# Antibody substitutions against a Klebsiella protease inhibitor

The target is a protease inhibitor I42 family protein from Klebsiella pneumoniae: MSGNIGANPAANETTTVTGEVGKDVKLSLESNPTTGYGWMIKDLPDGLIFVSGGYEQSKDCPKGAVGCGGEEVLHFIGEKKGESTLKLIYGQSFNKSSWQEKEVKVVIK

The starting Fv, numbered sequentially along each chain, is: VH: QVQLQQSGPELVRPGVSVKISCKGSGHSLYNAMLHWVRQSHVKSLEWIGVILLFFNLANYNQRFKGKATMTVDKSSSTAYLELARLTSEDSAIYYCSREDLKDDEGYDYWGQGTTLTVSS VL: DIMLTQSPLSLPVSLGDQASISCRSSQGLLDRDGNSILEWYLQKPGQSPKLLIYKGSKRYSGVPDRFSGSGSGTDFILKISRVEAEDLGVYYCFQDIISPYTFGGGTKLEIK

Every structure and outcome here is a computed prediction, not a laboratory measurement.

## Step 1

The binder's VH Asn59 rests against the target's Phe94, VL Ser99 pairs with Phe94 backbone to backbone, and VL Asp33 has no steady partner. With VH N59L, VL D33I and VL S99N, is predicted binding tighter, looser or the same?

Much looser. VH Leu59 still meets Phe94, but VL Ile33 and Asn99 are unengaged, and VL Ile97 loses the target's Lys96. CDR-L3 probably slips from the target's 93–99 segment.

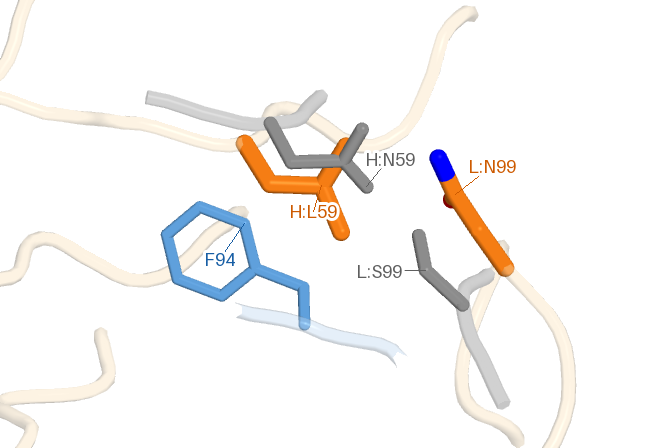
VH N59L and VL S99N beside Phe94, with old side chains gray, new ones orange and target residues blue. Each close-up shows one of several predicted models, with close polar atoms joined by dashes; only those that persist from model to model count as bonds in the text.

## Step 2

VH Tyr30 covers target Leu44 and Phe50, VH Ala58 grazes Phe94, and VL Tyr101 hydrogen-bonds to Phe94's backbone. Weaker or stronger in the model: the binder with VH Y30G, VH A58G and VL Y101L?

Neither, roughly. The replacements make no steady contact, and VH Met33 and Val50 also leave Phe94. The contacts don't explain this tolerance.

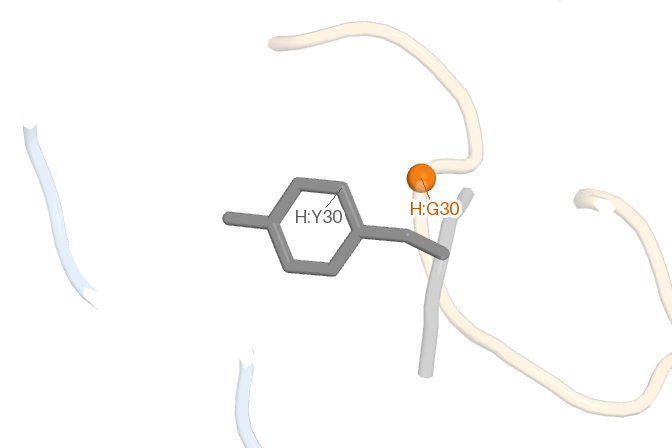
VH Y30G, with the old binder overlaid on the new pose and no target residue near enough to draw.

## Step 3

VH Leu57 touches target Phe94, VL Arg32 touches Gln100, and VL Ile97 lies along Lys96 and Ser97, bonding to Lys96's backbone. Is predicted binding better after VH L57G, VL R32T and VL I97L?

No, it's worse. VL Thr32 reaches Ser97, but VH Gly57 abandons Phe94 and VL Leu97 loses the backbone bond. Both losses may contribute.

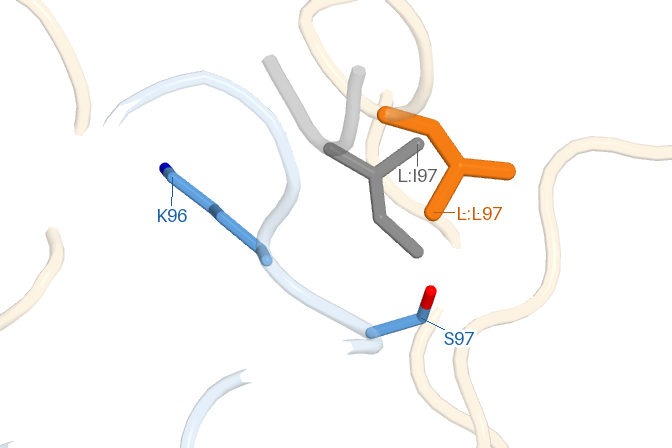
VL I97L beside target Lys96 and Ser97.

## Step 4

VH Phe55 brushes target Trp39, VH Asn59 meets Phe94, and VL Asp96 salt-bridges Lys96. Give a verdict on VH F55L, VH N59D and VL D96S: tighter, looser or the same in the model?

About the same. VH Leu55 stays peripheral, VH Asp59 keeps Phe94, and VL Ser96 gives up the salt bridge. VH Glu99 may suffice to balance Lys96's charge.

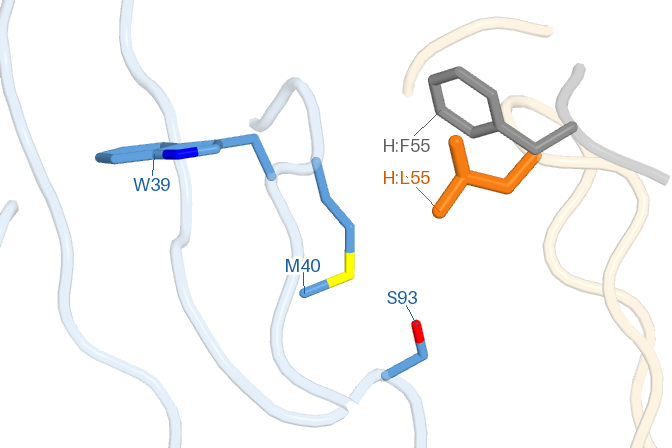
VH F55L near target Trp39, Met40 and Ser93.

## Step 5

VH Val50 touches target Phe94, VH Asp104 salt-bridges Lys42 near the like-charged Glu101, and VL Asp31 skims Lys96. Should VH V50I, VH D104K and VL D31E make binding weaker or stronger?

Weaker, the model predicts. VH Ile50 and VL Glu31 behave much as before, while VH Lys104 finds no partner, perhaps repelled by Lys42.

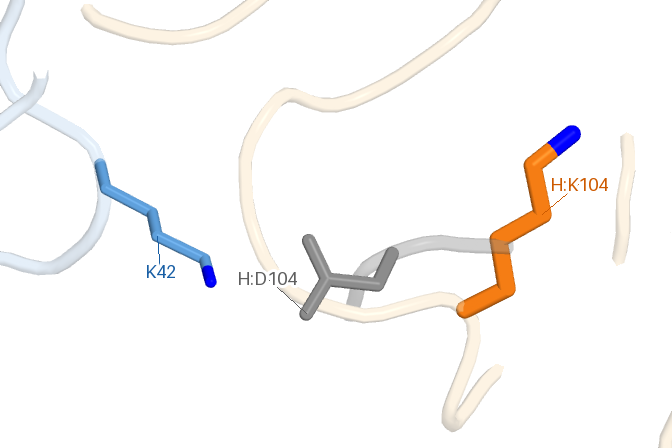
VH D104K beside target Lys42.

## Step 6

VH Glu99 and VL Asp96 salt-bridge target Lys96, while VL Arg32 leans on Gln100. Does predicted binding improve with VH E99W, VL R32Q and VL D96E?

No, it worsens. VL Glu96 keeps its bridge, and VL Gln32 adds a bond to Ser97's backbone. VH Trp99 presses against target Lys96 and Trp99, but bulk may be a poor replacement for charge pairing.

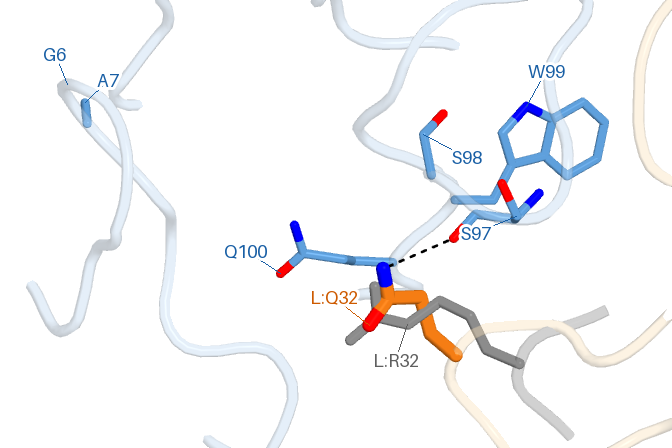
VL R32Q near target Ser97, Trp99 and Gln100.

## Step 7

VH Phe55 grazes target Trp39, VL Ile98 touches Asn95, and VL Ser99 bonds to Phe94's backbone. Tighter, looser or unchanged in the prediction: VH F55Q, VL I98Q and VL S99W?

Far looser. VH Gln55 bonds to Trp39's backbone, while VL Gln98 loses Asn95. VL Trp99 keeps the backbone bond and leans on Phe94, but VH Met33 and Val50 lose that ring, suggesting crowding.

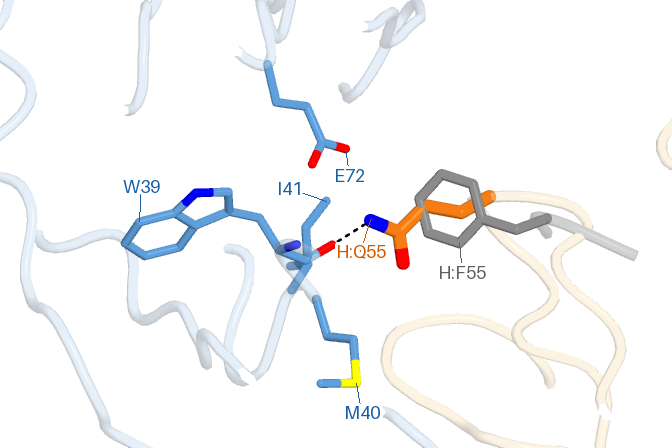
VH F55Q near target Trp39, Met40, Ile41 and Glu72.

## Step 8

VH Leu101 touches target Trp99 and bonds through its backbone to Lys42. VL Asp96 and Ile97 both hold Lys96. Is the modelled binder weaker or stronger with VH L101F, VL D96E and VL I97T?

Weaker. VH Phe101 spans Lys42, Ile89 and Trp99, yet VH Lys102 loses its backbone pairing with Lys42, possibly displaced by the ring. VL Glu96 keeps the bridge, while VL Thr97 retains only its backbone bond.

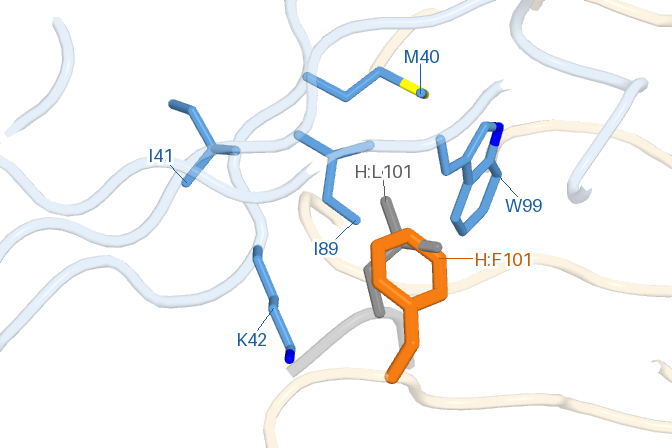
VH L101F among target Lys42, Ile89 and Trp99.

## Step 9

VH Leu57 and VL Tyr101 contact target Phe94, and VH Lys102 bonds to Lys42's backbone and salt-bridges Asp43. Is binding expected to be better after VH L57R, VH K102R and VL Y101I?

No, far worse. VH Arg57 trades Phe94 for Trp39's backbone and a salt bridge with Glu72. VH Arg102 merely touches Asp43, and VL Ile101 and Ser99 lack the Phe94 bonds. The gains apparently cannot offset loosening at both Phe94 and Lys42.

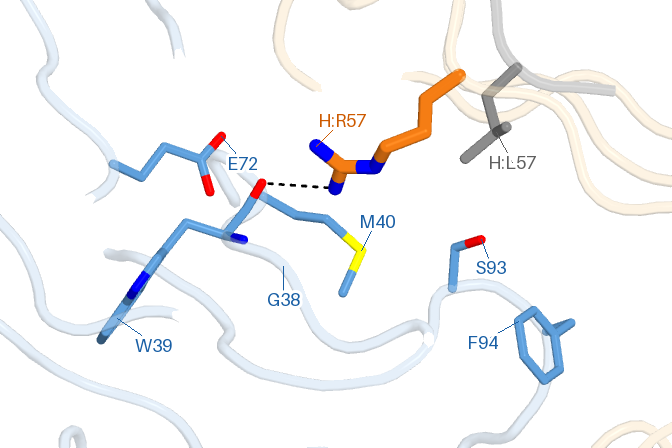
VH L57R near target Trp39, Glu72 and Phe94.

## Step 10

In CDR-L1, VL Arg32 meets target Gln100, VL Asp33 is unengaged, and VL Ile37 brushes Lys96. What is the predicted verdict on VL R32N, D33S and I37H: tighter, looser or the same?

Much the same. VL Asn32 bonds to the backbone of Ser97 and Trp99, VL His37 settles against Lys96, and VL Ser33 stays free. VH Leu101 loses its Lys42 bond, so gains and losses may cancel.

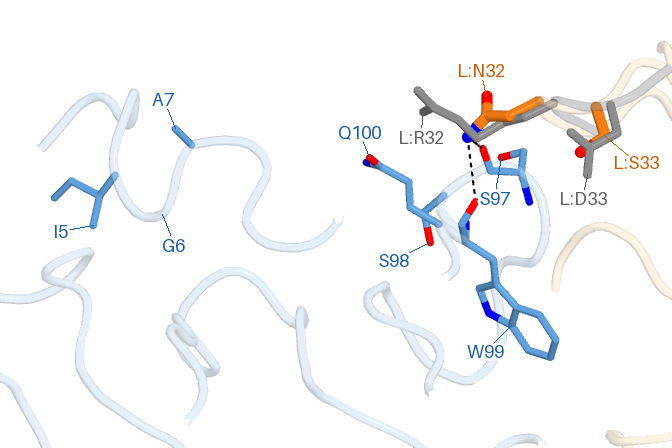
VL R32N and D33S near target Ser97, Trp99 and Gln100.

## Step 11

VH Leu101 contacts target Lys42 and Trp99, VL Asp33 has no partner, and VL Tyr101 bonds to Phe94's backbone. Weaker or stronger, as computed: VH L101M, VL D33H and VL Y101F?

Much weaker. VH Met101 touches Met40 and Trp99, VL His33 stays free, and VL Phe101 lacks the bonding hydroxyl. Step 2 tolerated losing that bond, so the contacts leave this drop unexplained.

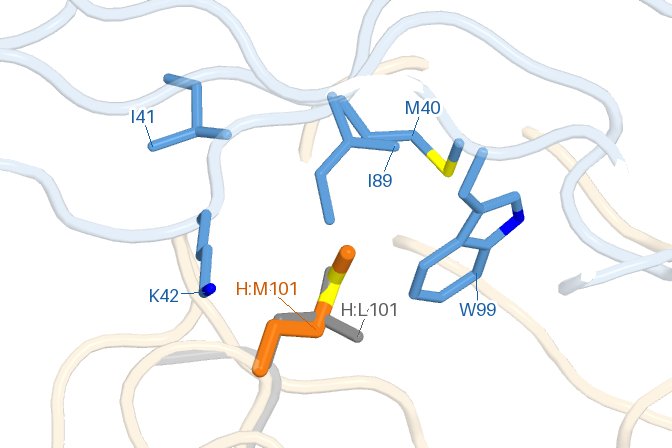
VH L101M among target Met40, Lys42 and Trp99.

## Step 12

VH Leu57 rests on target Phe94, VH Ala58 skims it, and VH Leu101 contacts Lys42 and Trp99. Is predicted binding better after VH L57K, A58T and L101M?

Better, yes, and this design becomes the parent. VH Lys57 keeps Phe94 and hydrogen-bonds to Ser93, VH Thr58 remains marginal, and VH Met101 lies against Lys42. Lysine's hydrocarbon stem and polar tip plausibly suit this spot, though no substitution is tested alone.

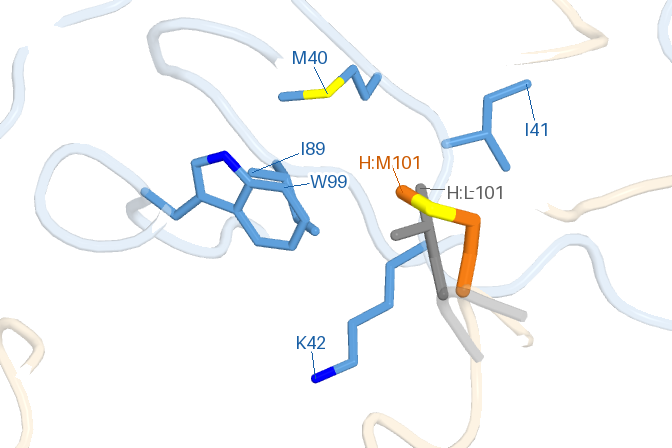
VH L101M beside target Lys42, Ile89 and Trp99.

## Step 13

In this parent, VL Arg32 contacts target Ser97 and Gln100, VL Ile97 holds Lys96 and Ser97, and VL Tyr101 bonds to Phe94. Do VL R32Q, I97Q and Y101L leave modelled binding tighter, looser or the same?

Far looser. VL Gln32 keeps only its bond to Ser97's backbone, VL Gln97 and Leu101 disengage, and VL Ser99 loses Phe94. CDR-L3 appears to peel away.

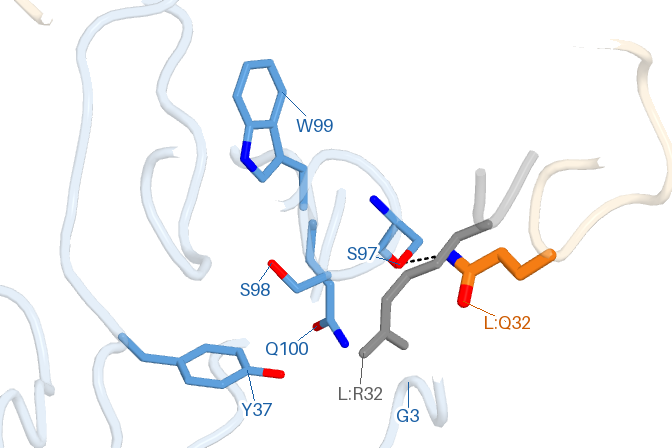
VL R32Q near target Ser97, Trp99 and Gln100.

## Step 14

VH Phe54 covers target Ile41, Leu44 and Phe50, VH Asp104 now lacks a steady partner, and VL Arg32 contacts Ser97 and Gln100. Weaker or stronger in the prediction: VH F54L, VH D104L and VL R32L?

Stronger, and all are carried into the new parent. VH Leu54 keeps Ile41 and Phe50, VL Leu32 keeps Gln100, and VH Tyr30 gains a bond to Phe50's backbone. VH Leu104 nestles against Lys42 and Trp99, where a nonpolar side chain may serve better than an unpaired charge.

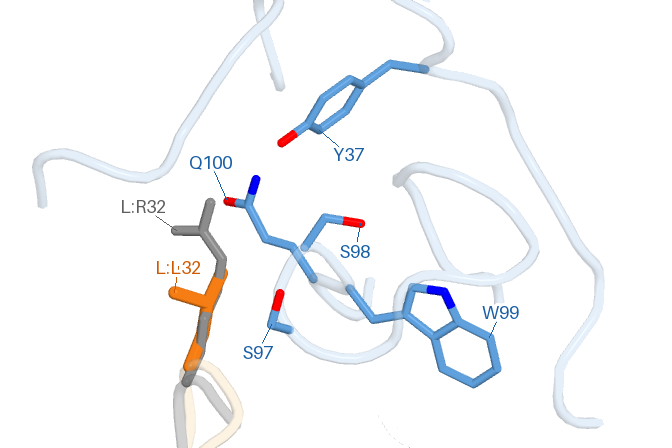
VL R32L near target Ser97, Trp99 and Gln100.

## Step 15

VH Leu52 touches target Met40 and Phe94, VL Leu32 meets Gln100, and VL Ile97 holds Lys96 and Ser97. Does the model show better binding after VH L52I, VL L32F and VL I97L?

Not better; essentially unchanged, so the parent stays. VH Ile52 exchanges Met40 for Ser93, and VH Met33 and Lys57 leave Phe94. VL Phe32 and Leu97 preserve the old contacts, suggesting leucine alone did not cause step 3's decline.

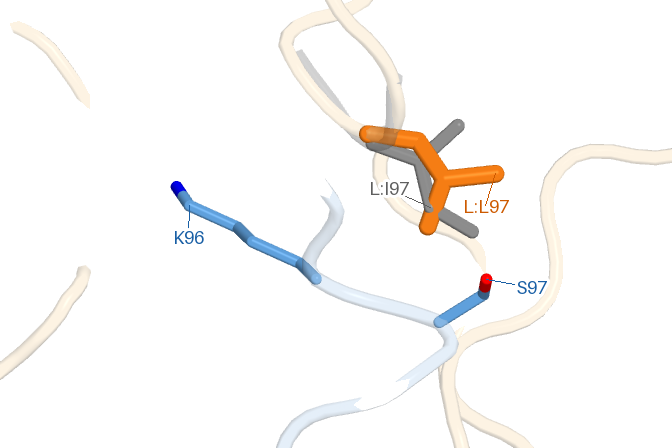
VL I97L next to target Lys96 and Ser97.

## Step 16

VH Asn31 bonds to the backbone of target Ile41 and Lys42, VH Leu52 touches Met40 and Phe94, and VL Ile97 holds Lys96 and Ser97. Tighter, looser or the same, as predicted: VH N31V, VH L52Y and VL I97W?

Looser. VH Val31 touches Ile41 and Leu44 but cannot make asparagine's bonds. VH Tyr52 and VL Trp97 keep the old contacts, the tyrosine adding a bond to Ile41's backbone. VL Ser99 loses Phe94, however, perhaps because the larger rings shift the fit.

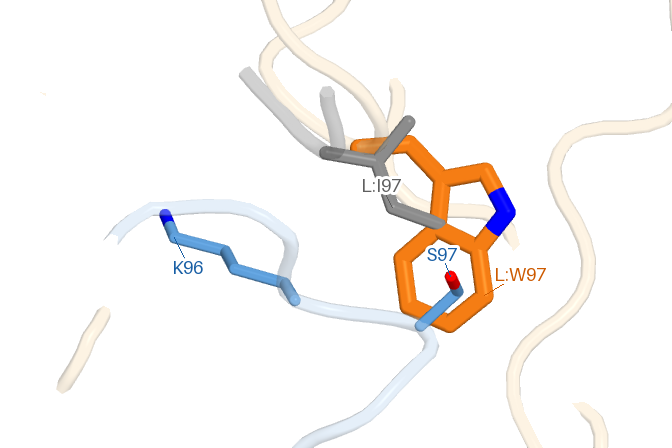
VL I97W beside target Lys96 and Ser97.

## What the predictions favor

The best design comes from step 14 and carries VH F54L, L57K, A58T, L101M and D104L with VL R32L. It has a confidently modelled interface and is predicted to bind far better than the start.

Its sequence is: VH: QVQLQQSGPELVRPGVSVKISCKGSGHSLYNAMLHWVRQSHVKSLEWIGVILLLFNKTNYNQRFKGKATMTVDKSSSTAYLELARLTSEDSAIYYCSREDMKDLEGYDYWGQGTTLTVSS VL: DIMLTQSPLSLPVSLGDQASISCRSSQGLLDLDGNSILEWYLQKPGQSPKLLIYKGSKRYSGVPDRFSGSGSGTDFILKISRVEAEDLGVYYCFQDIISPYTFGGGTKLEIK

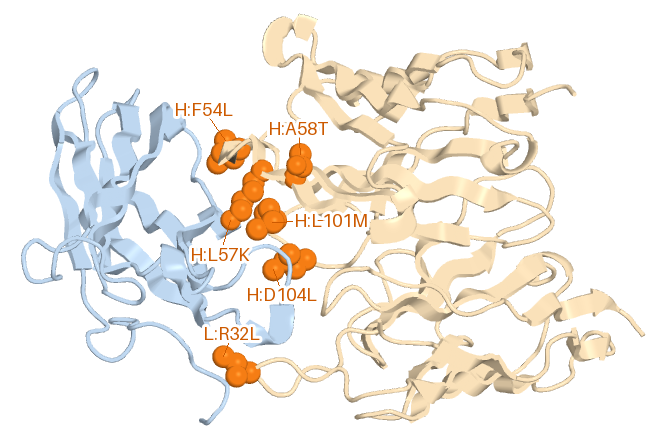
The whole final complex, with the target pale blue, the binder pale orange and side chains differing from the start as orange spheres.

The predictions favor surrounding target Phe94 with medium-sized nonpolar side chains at VH 33, 50 and 52, plus VH Lys57, which also reaches Ser93. In CDR-L3, they favor small VL Ser99 and isoleucine or leucine at VL 97, pairing with the backbone of Phe94 and Lys96. Target Lys96 suits an acidic partner, with VH Glu99 seemingly less dispensable than VL Asp96.

Along the target's 40–50 stretch, VH Leu54 and Phe55 supply nonpolar cover, while VH Asn31 and Lys102 bond to the backbone. VH Met101 and Leu104 fit against target Lys42 and Trp99.

Because substitutions came in groups, the cautions are inferences. Avoid tryptophan at VH 99 or VL 99, polar residues at VL 97, positive charge at VH 104, and new polar contacts gained at the expense of Phe94.